# Fitting a minibinder to a helical patch on an iron hydrogenase

The binder covers a mostly helical patch on an iron hydrogenase from Lachnospiraceae, where exposed hydrophobic side chains are bordered by polar and charged ones. The target sequence may represent just one domain of the enzyme.

Target: MQGQEEMVTEIISYYQSLKNPKEQENLVAMLREIQEEMGCVPKDIQKRISKEFDVKESVISFIMKLYPSLREAAYRHRIVLCSGERCAKKDGAALIRAVKKELMPDEGGISKDGVFLVSVRNCLKHCKTSPNMLVDGELHTHVKEQDIPRILQKYRAEG

Starting minibinder, 64 residues: NYSEEELYLFLVFSLKEFGEENLDRIFIFLMQNFGPEDQEIIRKLFRKYFPERYEAAEEALRNQ

Every structure and binding effect here is computed from a predicted interface, with nothing measured.

The binder's first helix lays F10 and F13 across the target's V59 and F62. Binder E6 hydrogen-bonds to target S58 at one end, and binder E17 meets target L66 and Y67 at the other. Binder F29, L30 and F34 also gather around target F62. Each mutant is compared with the baseline, meaning the best design so far. Mutations are always in the binder.

## The S58 edge and the rim of F62

E6->L/N33->R ranks far lower than the starting design. The original E6 lies against target K56 and hydrogen-bonds to S58, while N33, in the second helix, only grazes target K65. Leucine cannot make that bond, and arginine may bring positive charge near a lysine. Either could hurt, but the mutant has no reliable placement to inspect.

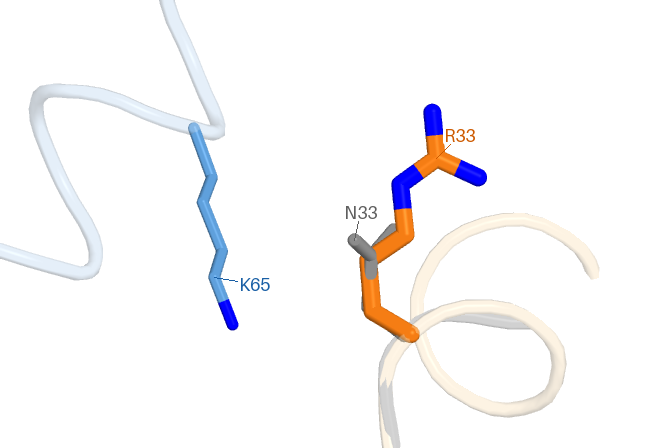
N33->R near target K65, overlaid on the baseline pose, with the old side chain gray, the new one orange and target residues blue. Each close-up shows one of several predicted models, with close polar atoms joined by dashes; only those that persist from model to model count as bonds in the text.

For E6->Y/F34->A, the predicted effect is strongly negative. Tyrosine replaces the carboxylate at target S58 with a bulky ring, and alanine removes a loop aromatic that rests on target F62. The model cannot dock this mutant confidently, so the two losses remain plausible explanations only.

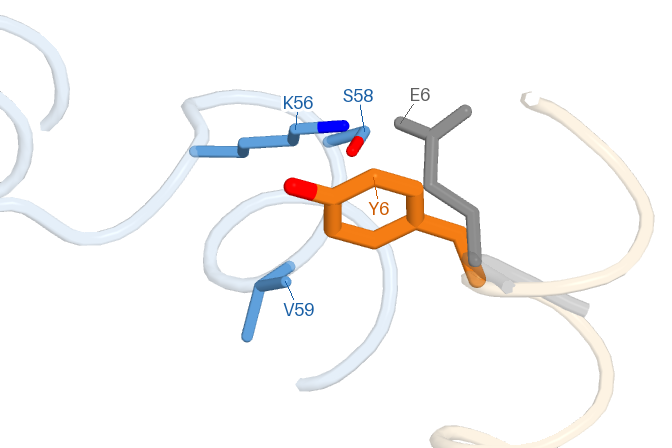
E6->Y overlaid on the baseline pose, with target K56, S58 and V59.

N33->H/F34->N comes out far behind in the prediction. H33 brushes target K65 just as the asparagine did, but N34 loses the phenylalanine's steady contact with target F62. That points toward position 34, where a small polar amide is a poor substitute for a ring against an aromatic surface.

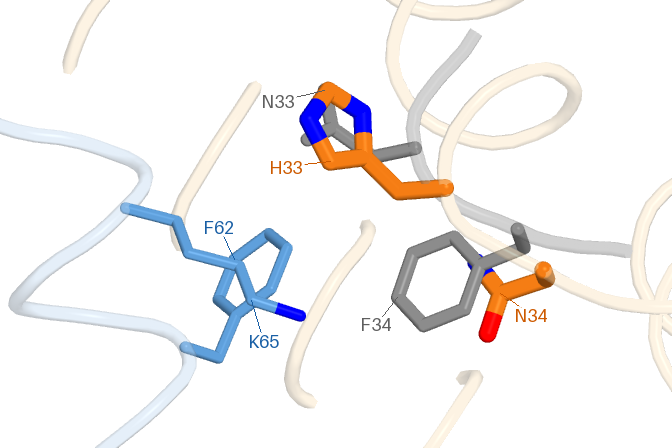
N33->H and N34 in place of F34, with target F62 and K65.

E6->I/F10->Q is computed to be highly unfavorable. Isoleucine gives up the hydrogen bond to target S58, and glutamine replaces a ring spanning target S58, V59 and F62. The pair puts a greasy group at a polar site and a polar group at a greasy one, though no dependable pose emerges to confirm that reading.

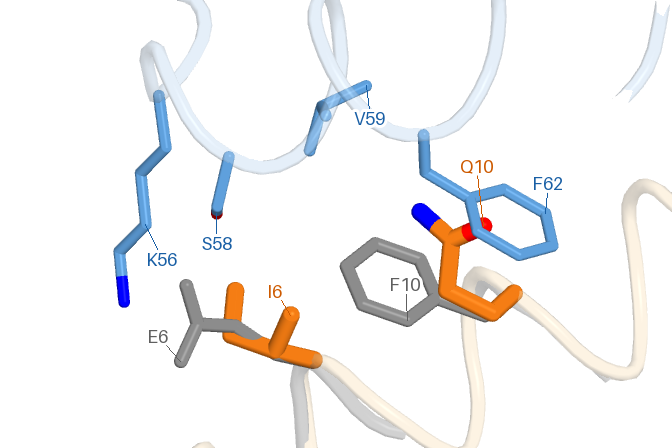
F10->Q and E6->I overlaid on the baseline pose, with target K56, S58, V59 and F62.

## The first helix toward L66 and Y67

S14->I/E17->Y is predicted to impair binding severely. In the baseline, little S14 sits at the fringe of target F62 and L66, while E17 contacts L66 and hydrogen-bonds to Y67. Both replacements are bulkier and might crowd the interface, but the mutant's position is too uncertain to tell.

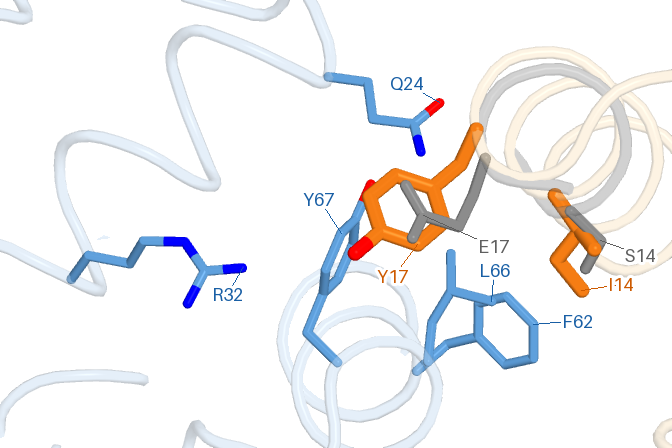
E17->Y and S14->I overlaid on the baseline pose, with target Q24, R32, F62, L66 and Y67.

F13->Y/E17->K ranks higher and becomes the baseline. Y13 keeps the phenylalanine's contacts with target Q24, V59, F62 and I63, including its backbone hydrogen bond to Q24. K17 still lies along target L66 and Y67, but now hydrogen-bonds to the L66 backbone instead of Y67. Lysine suits such a spot, with a hydrocarbon stem for packing and an amine that can donate to a carbonyl. Neither mutation is tested alone, so they share the credit.

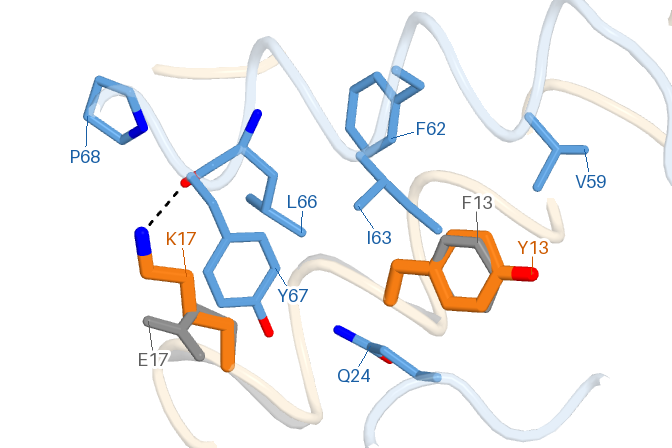
F13->Y and E17->K, with target Q24, V59, F62, I63, L66, Y67 and P68.

With E6->W/K17->W, the design falls far behind this new baseline in the prediction and has no trustworthy pose. Large indoles replace the flexible side chains that hydrogen-bond to target S58 and the L66 backbone. They are probably awkward substitutes at these partly polar edges.

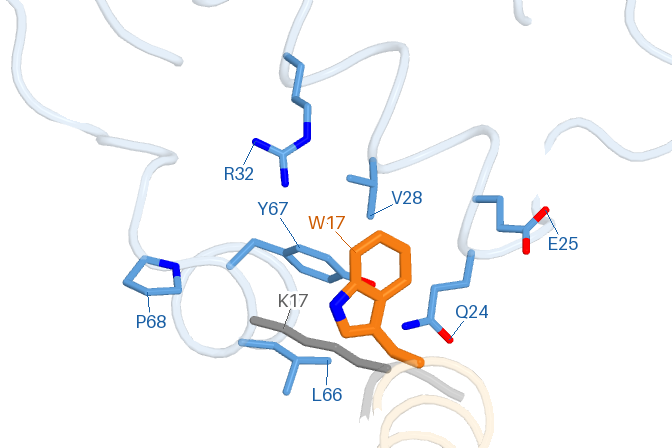
K17->W overlaid on the baseline pose, with target Q24, E25, V28, R32, L66, Y67 and P68.

## The V59 and F62 surface and its polar borders

The predicted effect of F10->Q/K16->E is sharply negative. Baseline K16 touches target Q24 and forms a salt bridge with E23, so glutamate could turn attraction into repulsion. The F10 ring over target V59 and F62 disappears as well. The model finds no convincing arrangement, and the two effects cannot be separated.

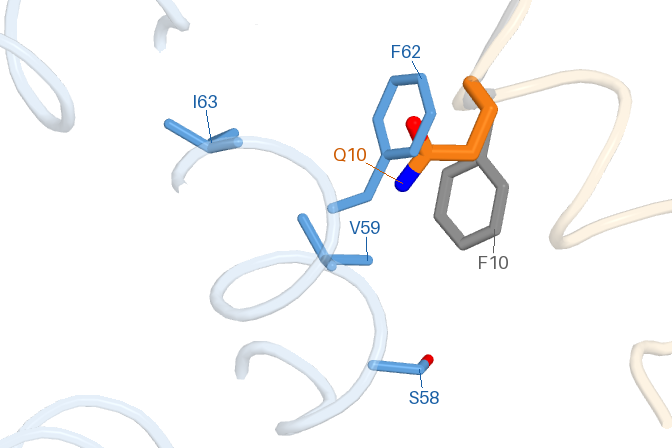
F10->Q overlaid on the baseline pose, with target S58, V59, F62 and I63.

E6->L/L9->K ranks much lower, with its docking unresolved. Leucine again removes the side chain that bonds to target S58. L9 makes only glancing contact with target V59 in this baseline, but a lysine there could be unwelcome near both that hydrophobic residue and target K56.

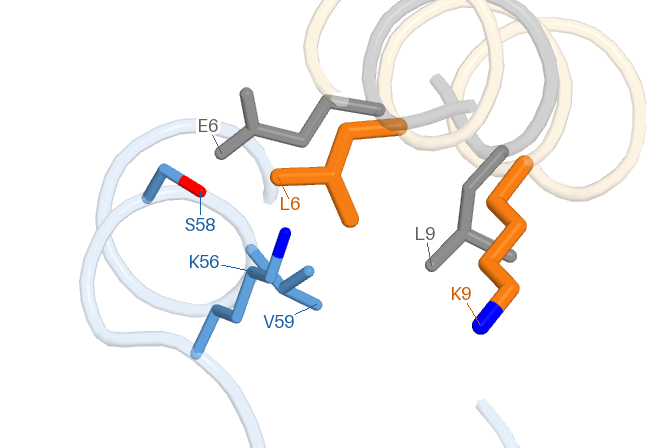
E6->L and L9->K overlaid on the baseline pose, with target K56, S58 and V59.

F10->W/F34->V is computed to be very unfavorable. W10 still touches target F62 but loses S58 and V59, while V34 no longer holds its contact with F62. Both replacements are hydrophobic, which suggests that shape and reach matter here as much as greasiness.

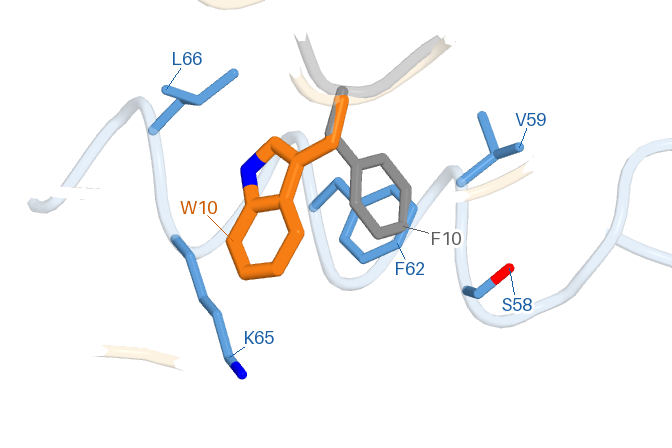
F10->W, with target S58, V59, F62, K65 and L66.

F10->Q/F18->Y is predicted to weaken binding greatly. F18 rests on target L66, and tyrosine adds only a hydroxyl to it. Losing the F10 ring from target V59 and F62 is the more drastic change and the likelier cause, although no reliable pose is available to check.

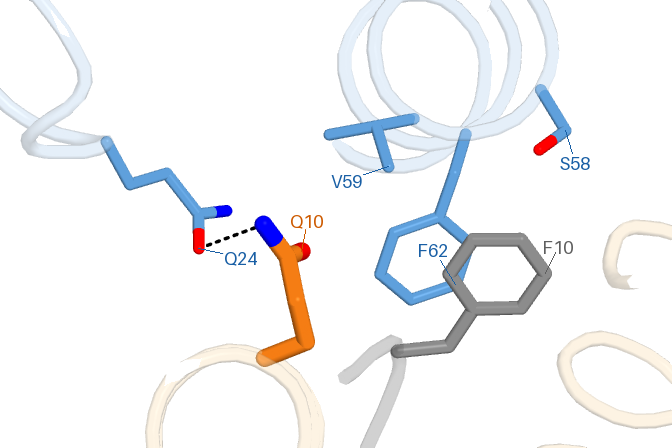
F10->Q, with target Q24, S58, V59 and F62.

F10->L/K16->M also ends up far behind in the prediction. Leucine stays hydrophobic but lacks the flat face that F10 presents to target F62, and methionine cannot form the salt bridge to target E23. With the complex poorly defined, either change could be responsible.

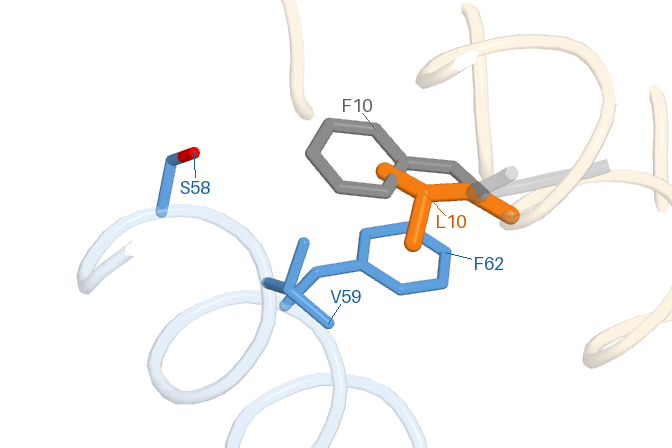
F10->L, with target S58, V59 and F62.

## The binder's ends and the Q24 side of the patch

S3->Y/V12->Q ranks far lower and cannot be placed with confidence. S3, in the opening loop, has no lasting target contact, and V12 only skims target Q24. The contacts do not explain so large a drop.

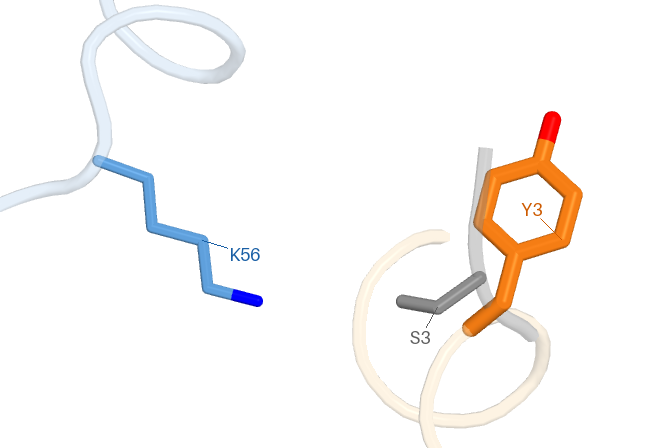
S3->Y overlaid on the baseline pose, with target K56.

K17->R/L61->Y is computed to be roughly neutral, so the baseline stays. R17 keeps the contacts with target L66 and Y67 but lacks the hydrogen bond to the L66 backbone, suggesting that this bond is dispensable. Position 61, in the fourth helix, makes no steady target contact with either side chain.

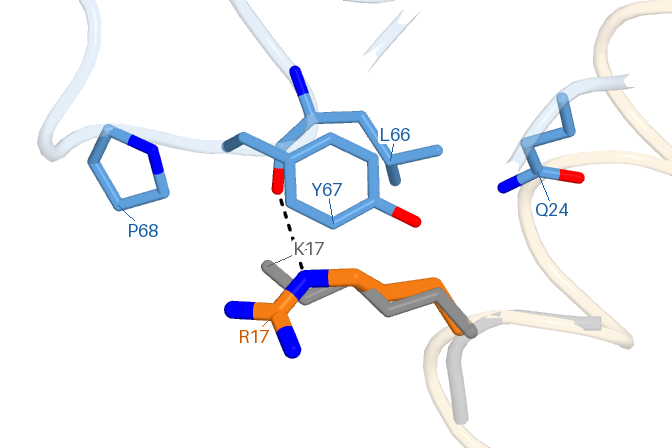
K17->R, with target Q24, L66, Y67 and P68.

Y2->H/Y13->M is predicted to improve binding, and both mutations join the baseline. H2 only brushes target S58, where tyrosine made fuller contact. M13 keeps the contacts with target Q24, V59, F62 and I63, plus the backbone hydrogen bond to Q24. Flexible methionine may settle into this site more easily than a ring, but the contacts show no clear gain and neither mutation is isolated.

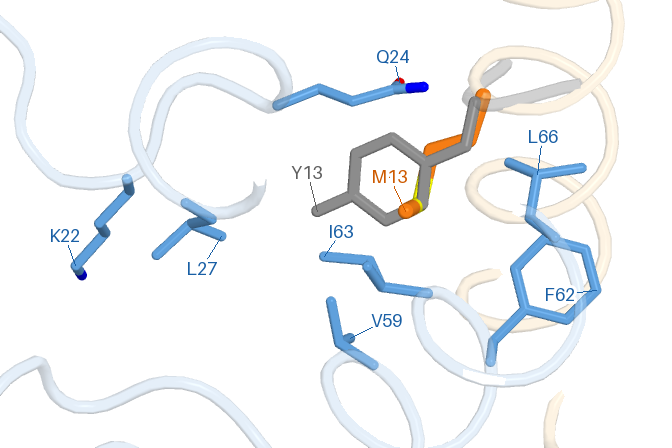
Y13->M, with target K22, Q24, L27, V59, F62, I63 and L66.

For F10->A/K17->R, the predicted effect is heavily negative. A10 retains contact with target F62 but loses S58 and V59, and the unmutated binder E6 loses its hydrogen bond to S58. R17 preserves the lysine's contacts, this time including the bond to the target's L66 backbone. Since arginine was tolerated earlier, the missing F10 ring is the likely cause.

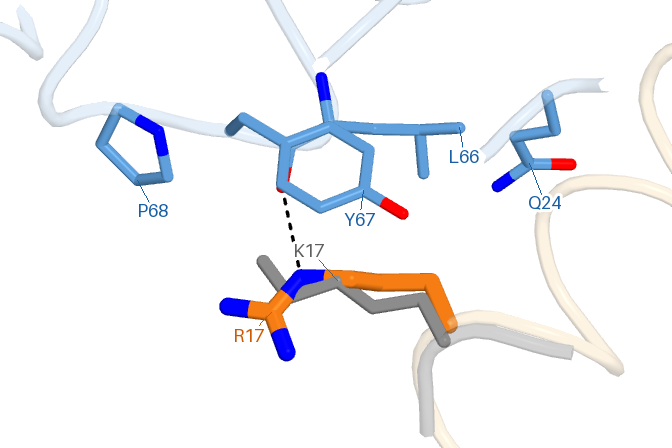
K17->R, with target Q24, L66, Y67 and P68.

## What the patch asks of a binder

The best design carries Y2->H/F13->M/E17->K relative to the start. It ranks far higher than the starting design, and its interface is predicted with confidence.

Final sequence: NHSEEELYLFLVMSLKKFGEENLDRIFIFLMQNFGPEDQEIIRKLFRKYFPERYEAAEEALRNQ

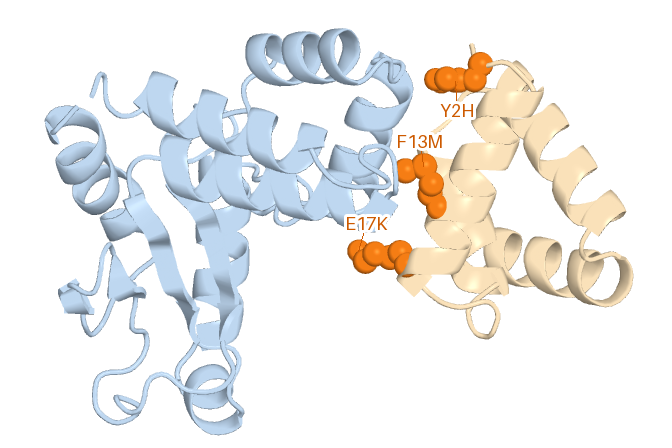
The final complex, with the target pale blue, the binder pale orange and side chains that differ from the start as orange spheres.

The predictions favor a hydrophobic center built around target V59, F62, I63 and L66. Binder F10 spans S58, V59 and F62, and every mutant replacing it ranks far lower, whether the substitute is small, polar, aliphatic or larger. The same holds for mutants that replace binder F34, which joins F29 and L30 around target F62. Binder position 13 accepts several large side chains, with methionine in the best design, while binder F18 covers target L66.

At the edges, the predictions favor binder E6 hydrogen-bonding to target S58, and a long, positively charged side chain at binder position 17 along target L66 and Y67. Binder K16 is worth keeping beside target Q24, although its salt bridge to E23 is absent from the final model.

The changes to avoid are replacing binder F10 or F34, putting hydrophobic residues at position 6, putting large aromatics at 17, and removing the positive charge at 16. All mutations came in pairs, so these are patterns across mutants, best supported at positions 6, 10 and 34.